Client: My target is a GIY-YIG catalytic domain-containing protein: MTINELTPKPTVKLQFKLVSFKTVPQENGCYILTTFDNTILYIGLATNLNKRFKQHLDNPEKTNPTSEGKAIWFYFTTFDPRNLQKLERTWLNQFSDKHGRLPILNKVNSPIG

My starting antibody Fv is: VH: QVQLQESGPGLVKPSETLSLTCTVSGFSVDDYSLHWVRQAPGKGLEWLGVIYSEGNTRYNTPFTSRLTISVDTSKNQFSLKLSSVTAADTAVYYCAREELRAFDHWGQGTLVTVSS VL: EIVLTQSPDFQSVTPKEKVTITCRASQSVESYLHWYQQKPDQSPKLLIKHATELVSGIPSRFSGSGSGTDFTLTINSLEAEDAATYYCQQSNRYPYTFGQGTKLEIK

Backbone model:
Amino acid sequence: MTINELTPKPTVKLQFKLVSFKTVPQENGCYILTTFDNTILYIGLATNLNKRFKQHLDNPEKTNPTSEGKAIWFYFTTFDPRNLQKLERTWLNQFSDKHGRLPILNKVNSPIG
Amino acid sequence: QVQLQESGPGLVKPSETLSLTCTVSGFSVDDYSLHWVRQAPGKGLEWLGVIYSEGNTRYNTPFTSRLTISVDTSKNQFSLKLSSVTAADTAVYYCAREELRAFDHWGQGTLVTVSS
Amino acid sequence: EIVLTQSPDFQSVTPKEKVTITCRASQSVESYLHWYQQKPDQSPKLLIKHATELVSGIPSRFSGSGSGTDFTLTINSLEAEDAATYYCQQSNRYPYTFGQGTKLEIK
């Protein structure tokens, strides 16, 4: 499943890198981590997209390669704070309906440590 | 102003549990990845583990069976428990905040001595 | 686990000299390599992040270079207050690891 198959589509695309940090707004929204070819790796929400972006950059498990590829793109949309969970759930349900699972990075913490 | 402060007993008996608390101010424990690092007397720095803003943890391999890191958002604190301690666990223990993959703020450190 | 090896372990240095400390990683850490200064009885202090980025408030005589596996901390024109132990640290993957440290003393 790629980013273009989601409804509604996120409209802002940034590199998932330190250079993008200052461009990510301090606003409520939902976001998606994808590979270079837009394979969906993670779907989330944040009350502060800028803080959440930084938190994920701090996590090698979000930045390191997976069996489905490496997170390259950070897609997001700012959204009404009262409806963040509804949008996130909408995207997660669309993914699950197609794949029968959550995105690979949405799993509960892996037992590595 | 960002500050971290370790607290807890300075003396722990062998086989018991070492328990430390890091109290933070100037930021919320929910907004950062927070770490414990220790340093045995006269030795280098050793990373123990991390707790994420989501509450997930990762521990350094030698500590996976003995270490618990937890957070108390109501008190703006996070804590370390290390069970079954020996003299090898004698060290200065630091809490640290991670920002953009680096430890930008550290507590002052607290010495914990494991002695019978 | 990624092993970081610093060189030298110890160096006694005259003020105003240029000091170079190296850190070699057993596998690539990309740019996720950071340098800390630790003075006696103090906590570590971040000097350089992401291999080359000088932290705000750190004197410009400190600089970092490298990427991948080979990294260098440089102190141009050493000052007396720079006597400390210096550590490199990688955050490319868990477990995070530190170099063994380099102790600088003033002659």

Where does it sit?

Consultant: On a mostly helical surface spanning K51 to P65, joined by L18, F21, K70 and a loop at N109 to P111. Binder residues carry HC or LC for heavy or light chain, unprefixed ones are the target's, and numbering is sequential along each chain. All structures and outcomes are computed, with no experimental confirmation.

Client: LC N92 hydrogen-bonds through its backbone to N64, while LC Y96 bonds to D58's backbone and rests on P60. How does LC N92V with LC Y96W fare?

Consultant: Far worse in prediction, with no reliable pose. Tryptophan's bulk or valine's branching may fit poorly, but their effects cannot be separated.

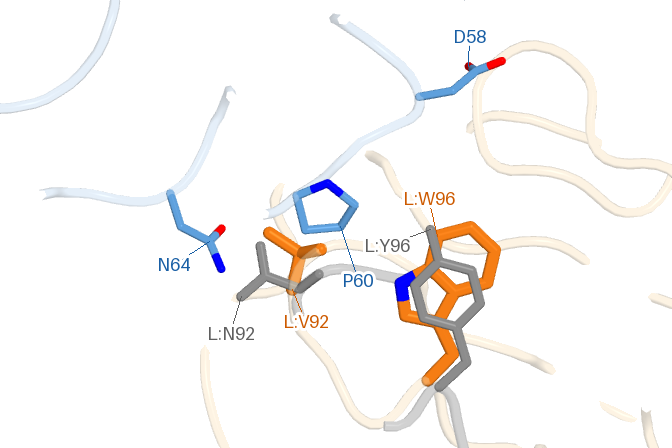
LC N92V and LC Y96W near D58, P60 and N64, with old side chains gray, new ones orange and target residues blue. These views use one predicted model apiece and draw its polar contacts as dashes; the text counts only contacts that most of the models share.

Client: LC R93 grazes P60 and N64. Does LC R93Y weaken binding?

Consultant: Not weaker, just equivalent, as modelled. Tyrosine lies against N64 without evident benefit.

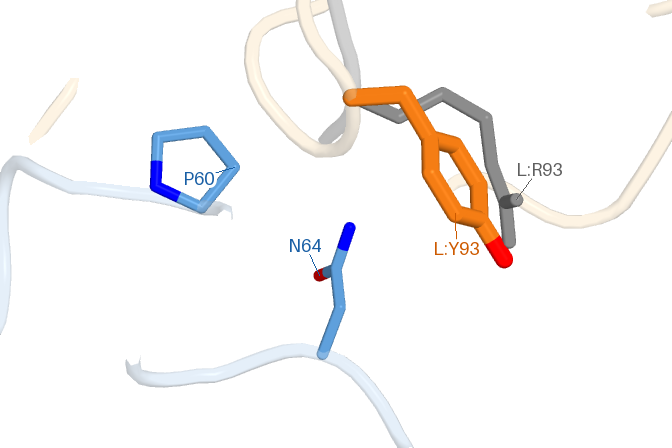
LC R93Y beside P60 and N64.

Client: HC Y59 brushes G113. How would you classify HC Y59I?

Consultant: Predicted neutral. Isoleucine makes no lasting contact, though HC E54 now meets R52. The position seems peripheral.

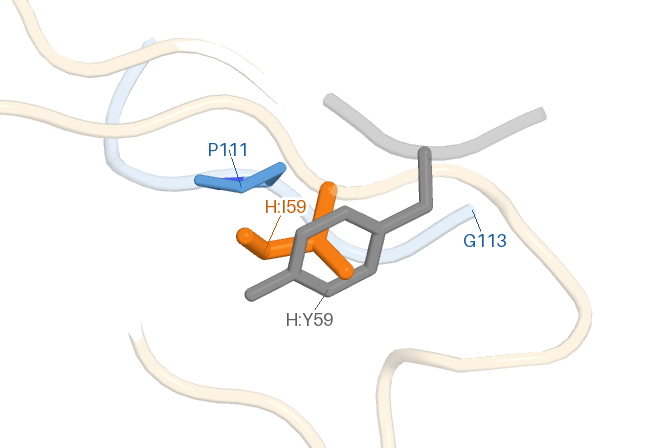
HC Y59I with P111 and G113.

Client: HC N56 only skims N109. How does HC N56S compare?

Consultant: About equal in prediction. Serine meets P111 and I112, perhaps offsetting the lost salt bridge from LC E30 to K70 and HC R101's lost packing against L57.

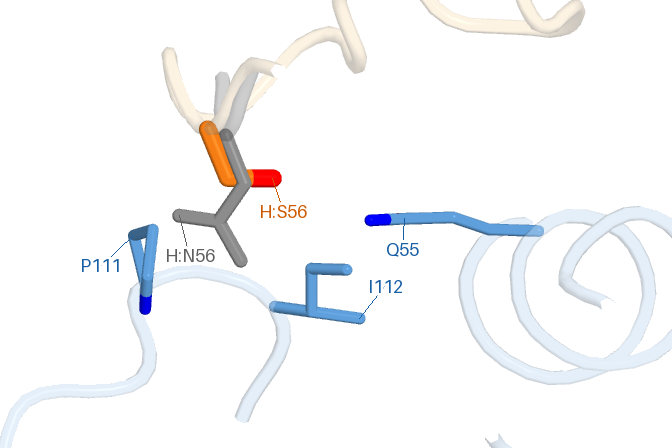
HC N56S near Q55, P111 and I112, with the old binder overlaid on the new pose.

Client: HC D31 forms a salt bridge with K51. Does HC D31K make a weaker binder?

Consultant: Yes, predicted far weaker, with no dependable pose. Lysine probably turns attraction to K51 into repulsion.

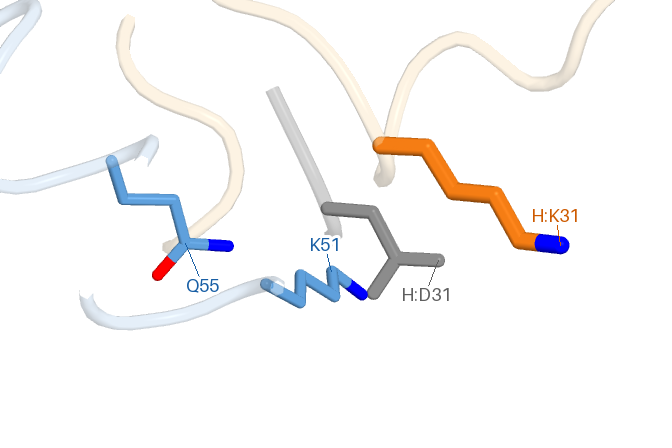
HC D31K with K51 and Q55.

Client: Classify HC N56S plus HC T57N. The original asparagine skims N109, and the threonine has no stable contact.

Consultant: Neutral, as computed. Neither replacement holds onto the target, which may explain the indifference.

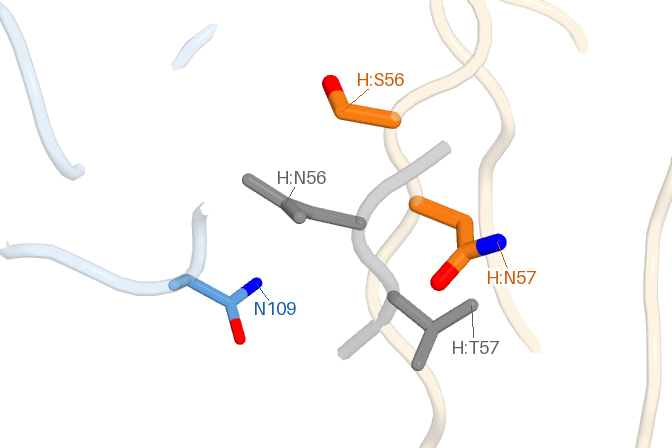
HC N56S and HC T57N near N109.

Client: LC Y94 and LC Y96 both lean on P60, the latter also bonding to D58. How does LC Y94W with LC Y96N fare?

Consultant: About equally, in the model. Both positions disengage and the pose shifts. HC Y52 reaches P60 and HC E54 pairs with K62, possibly compensating.

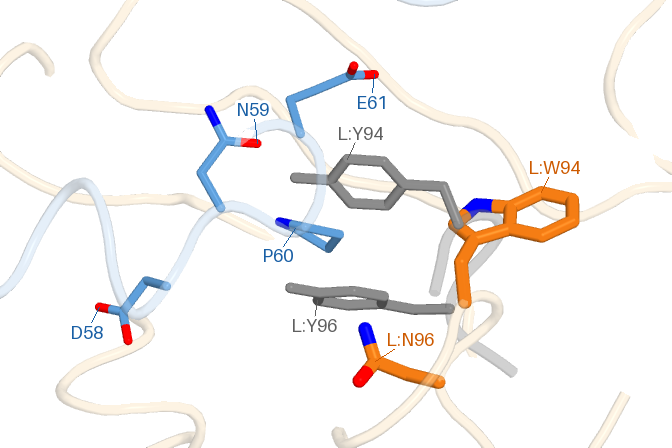
LC Y94W and LC Y96N beside D58 through E61.

Client: HC S33 just reaches D58. Does HC S33N weaken binding relative to our template, still the starting design?

Consultant: Predicted stronger, in fact, so this becomes the template. Asparagine lies against Q55 and hydrogen-bonds to its backbone, probably helped by its longer reach. A close approach between the acids HC E98 and D58 also disappears, though so does LC E30's salt bridge.

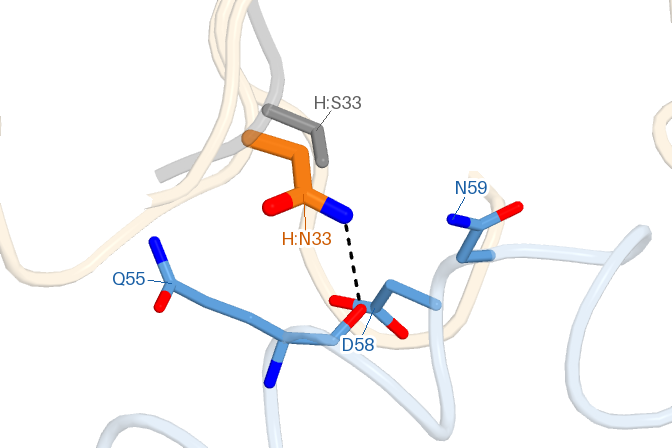
HC S33N with Q55, D58 and N59.

Client: HC S53 touches R52. HC R101 hydrogen-bonds to L57, D58 and T63 and lies along P60. Where does HC S53P with HC R101G fall?

Consultant: Strongly affinity-reducing in prediction, leaving the pose uncertain. Glycine removes a well-connected side chain and proline may distort its loop; either could be responsible.

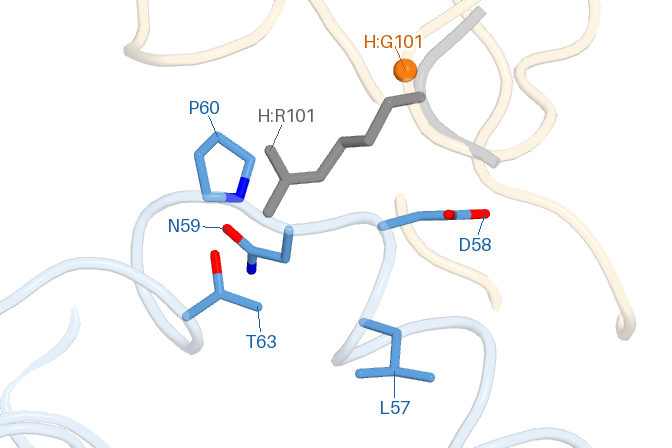
HC R101G overlaid on the earlier pose, near L57, D58, P60 and T63.

Client: How does HC S53D fare, replacing that same serine against R52?

Consultant: About equally, by prediction. Aspartate touches R52 and H56 but forms no salt bridge, so its charge apparently adds little.

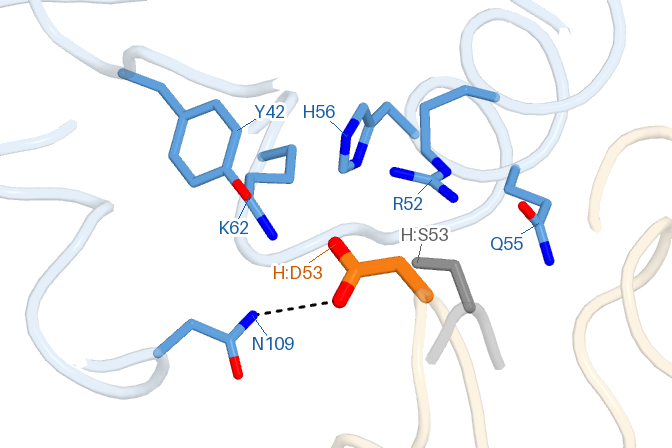
HC S53D near R52, Q55 and H56.

Client: HC R58 salt-bridges E61 and touches S110, while HC E98 lies against D58. Is HC R58T with HC E98T weaker?

Consultant: No, predicted stronger, and both join the template. HC T58 hydrogen-bonds to E61, while HC T98 and HC N33 both bond to D58. Replacing an acid beside D58 with a neutral hydrogen-bond donor plausibly helps, although neither mutation appears alone.

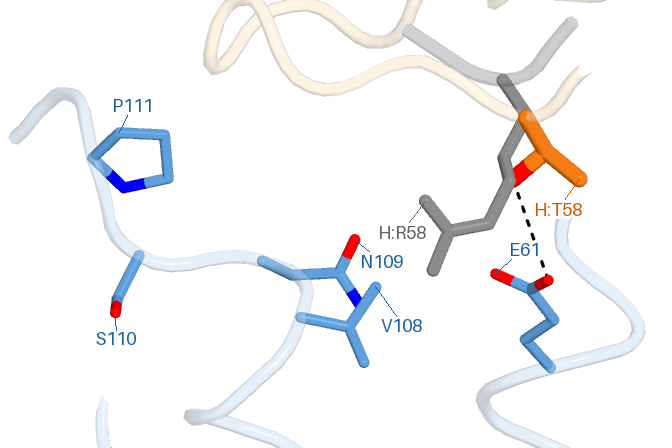
HC R58T near E61 and S110.

Client: Classify LC N92H with LC Y96T. Currently, the asparagine's backbone bonds to N64 and the tyrosine touches P60.

Consultant: Predicted neutral. Histidine only grazes P60 and N64, and threonine loses contact. LC E30 regains K70, perhaps balancing the losses.

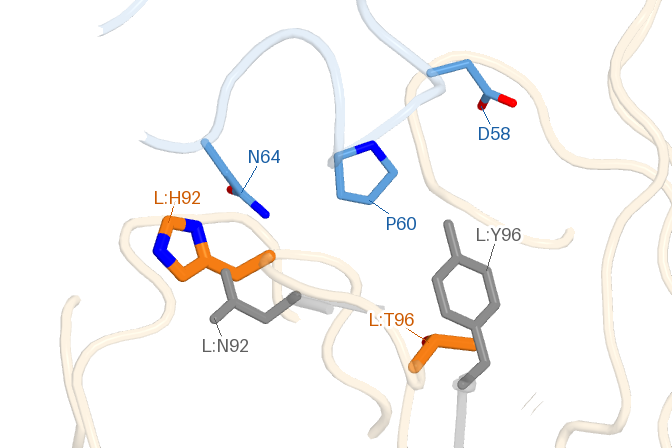
LC N92H and LC Y96T with D58, P60 and N64.

Client: HC E54 salt-bridges R52, and LC N92 has that bond to N64. How does HC E54D with LC N92F fare?

Consultant: About equally, as modelled. The shorter acid loses R52 and just brushes Y42. Phenylalanine keeps the N64 bond, presumably because it comes from the backbone.

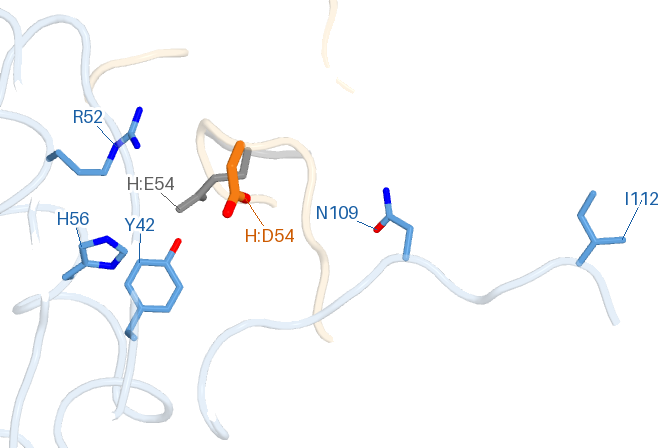
HC E54D near Y42 and R52.

Client: HC N56 now skims V108, and LC Y94 covers P60 and E61. Does HC N56S with LC Y94L weaken binding?

Consultant: It is predicted to strengthen it, and both enter the template. Serine meets N109, leucine keeps both tyrosine contacts, and HC Y52 gains a hydrogen bond to E61. The smaller residues may allow a closer fit. HC N56S alone is neutral on the starting design, hinting at leucine or the combination, but the background differs.

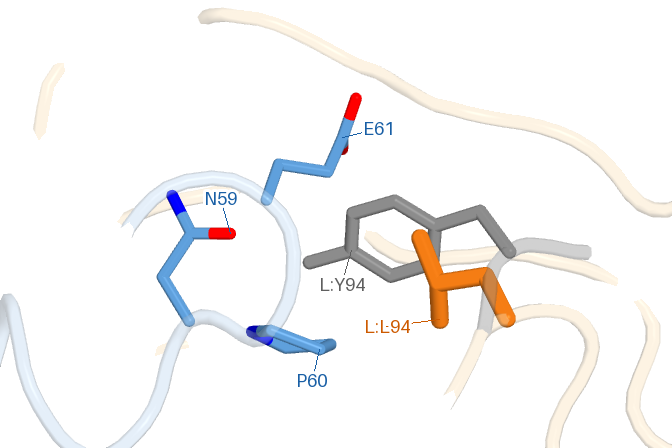
LC Y94L beside N59, P60 and E61.

Client: HC N33 hydrogen-bonds to D58, and HC Y52 to N59 and E61. How would you class HC N33D with HC Y52F?

Consultant: Strongly affinity-reducing, as computed. Aspartate puts negative charge beside D58, which also loses its bond from HC T98. Phenylalanine touches N59 and P60 but, lacking the hydroxyl, drops both hydrogen bonds. Each mutation may contribute.

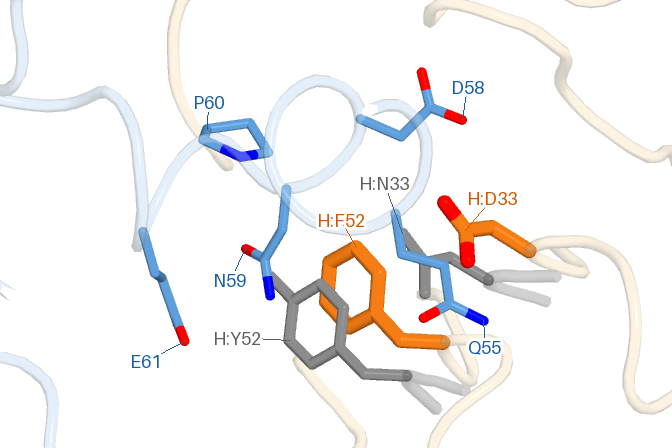
HC N33D and HC Y52F near D58, N59 and E61.

Client: HC L100 nestles against L18, F21 and K54, its backbone bonding to D58. How does HC L100F fare?

Consultant: About equally in prediction, so leucine stays. Phenylalanine keeps those contacts and adds L57, with gains and losses elsewhere. This greasy patch seems to accept either.

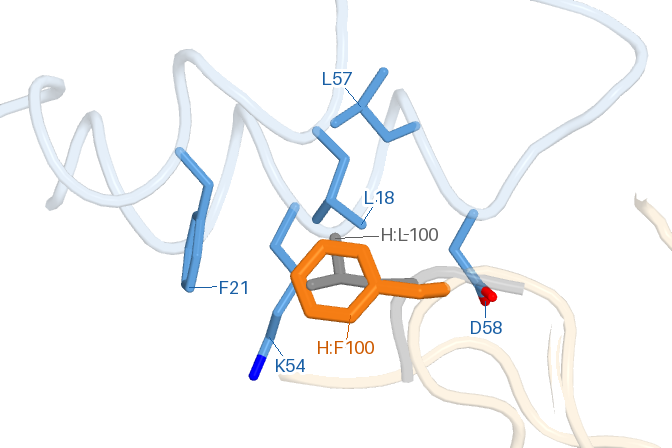
HC L100F among L18, F21, K54, L57 and D58.

Client: Which design is best overall?

Consultant: The one carrying HC S33N, HC N56S, HC R58T, HC E98T and LC Y94L: VH: QVQLQESGPGLVKPSETLSLTCTVSGFSVDDYNLHWVRQAPGKGLEWLGVIYSEGSTTYNTPFTSRLTISVDTSKNQFSLKLSSVTAADTAVYYCARTELRAFDHWGQGTLVTVSS VL: EIVLTQSPDFQSVTPKEKVTITCRASQSVESYLHWYQQKPDQSPKLLIKHATELVSGIPSRFSGSGSGTDFTLTINSLEAEDAATYYCQQSNRLPYTFGQGTKLEIK

It is predicted to bind far better than the start, with a confidently modelled interface.

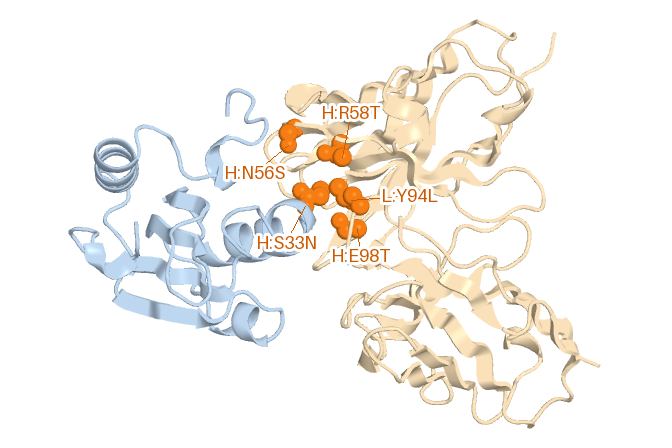
The final complex, with the target pale blue, the binder pale orange and mutated side chains as orange spheres.

Client: What does this target want from a binder?

Consultant: The predictions favor neutral hydrogen-bond donors around its acids: HC N33 and HC T98 at D58, and HC Y52 and HC T58 at E61. Its lysines suit acidic partners, especially HC D31 at K51, with HC E99 at K54. Hydrophobic side chains suit HC L100's place against L18 and F21 and LC L94's against P60, while the long HC R101 reaches from L57 to T63. Extra contacts around the edges generally bring little.

The predictions disfavor positive charge facing K51 and, probably, acids beside D58. On evidence from paired mutations only, they also argue against stripping HC R101's side chain or HC Y52's hydroxyl, introducing HC S53P, or combining LC N92V with LC Y96W.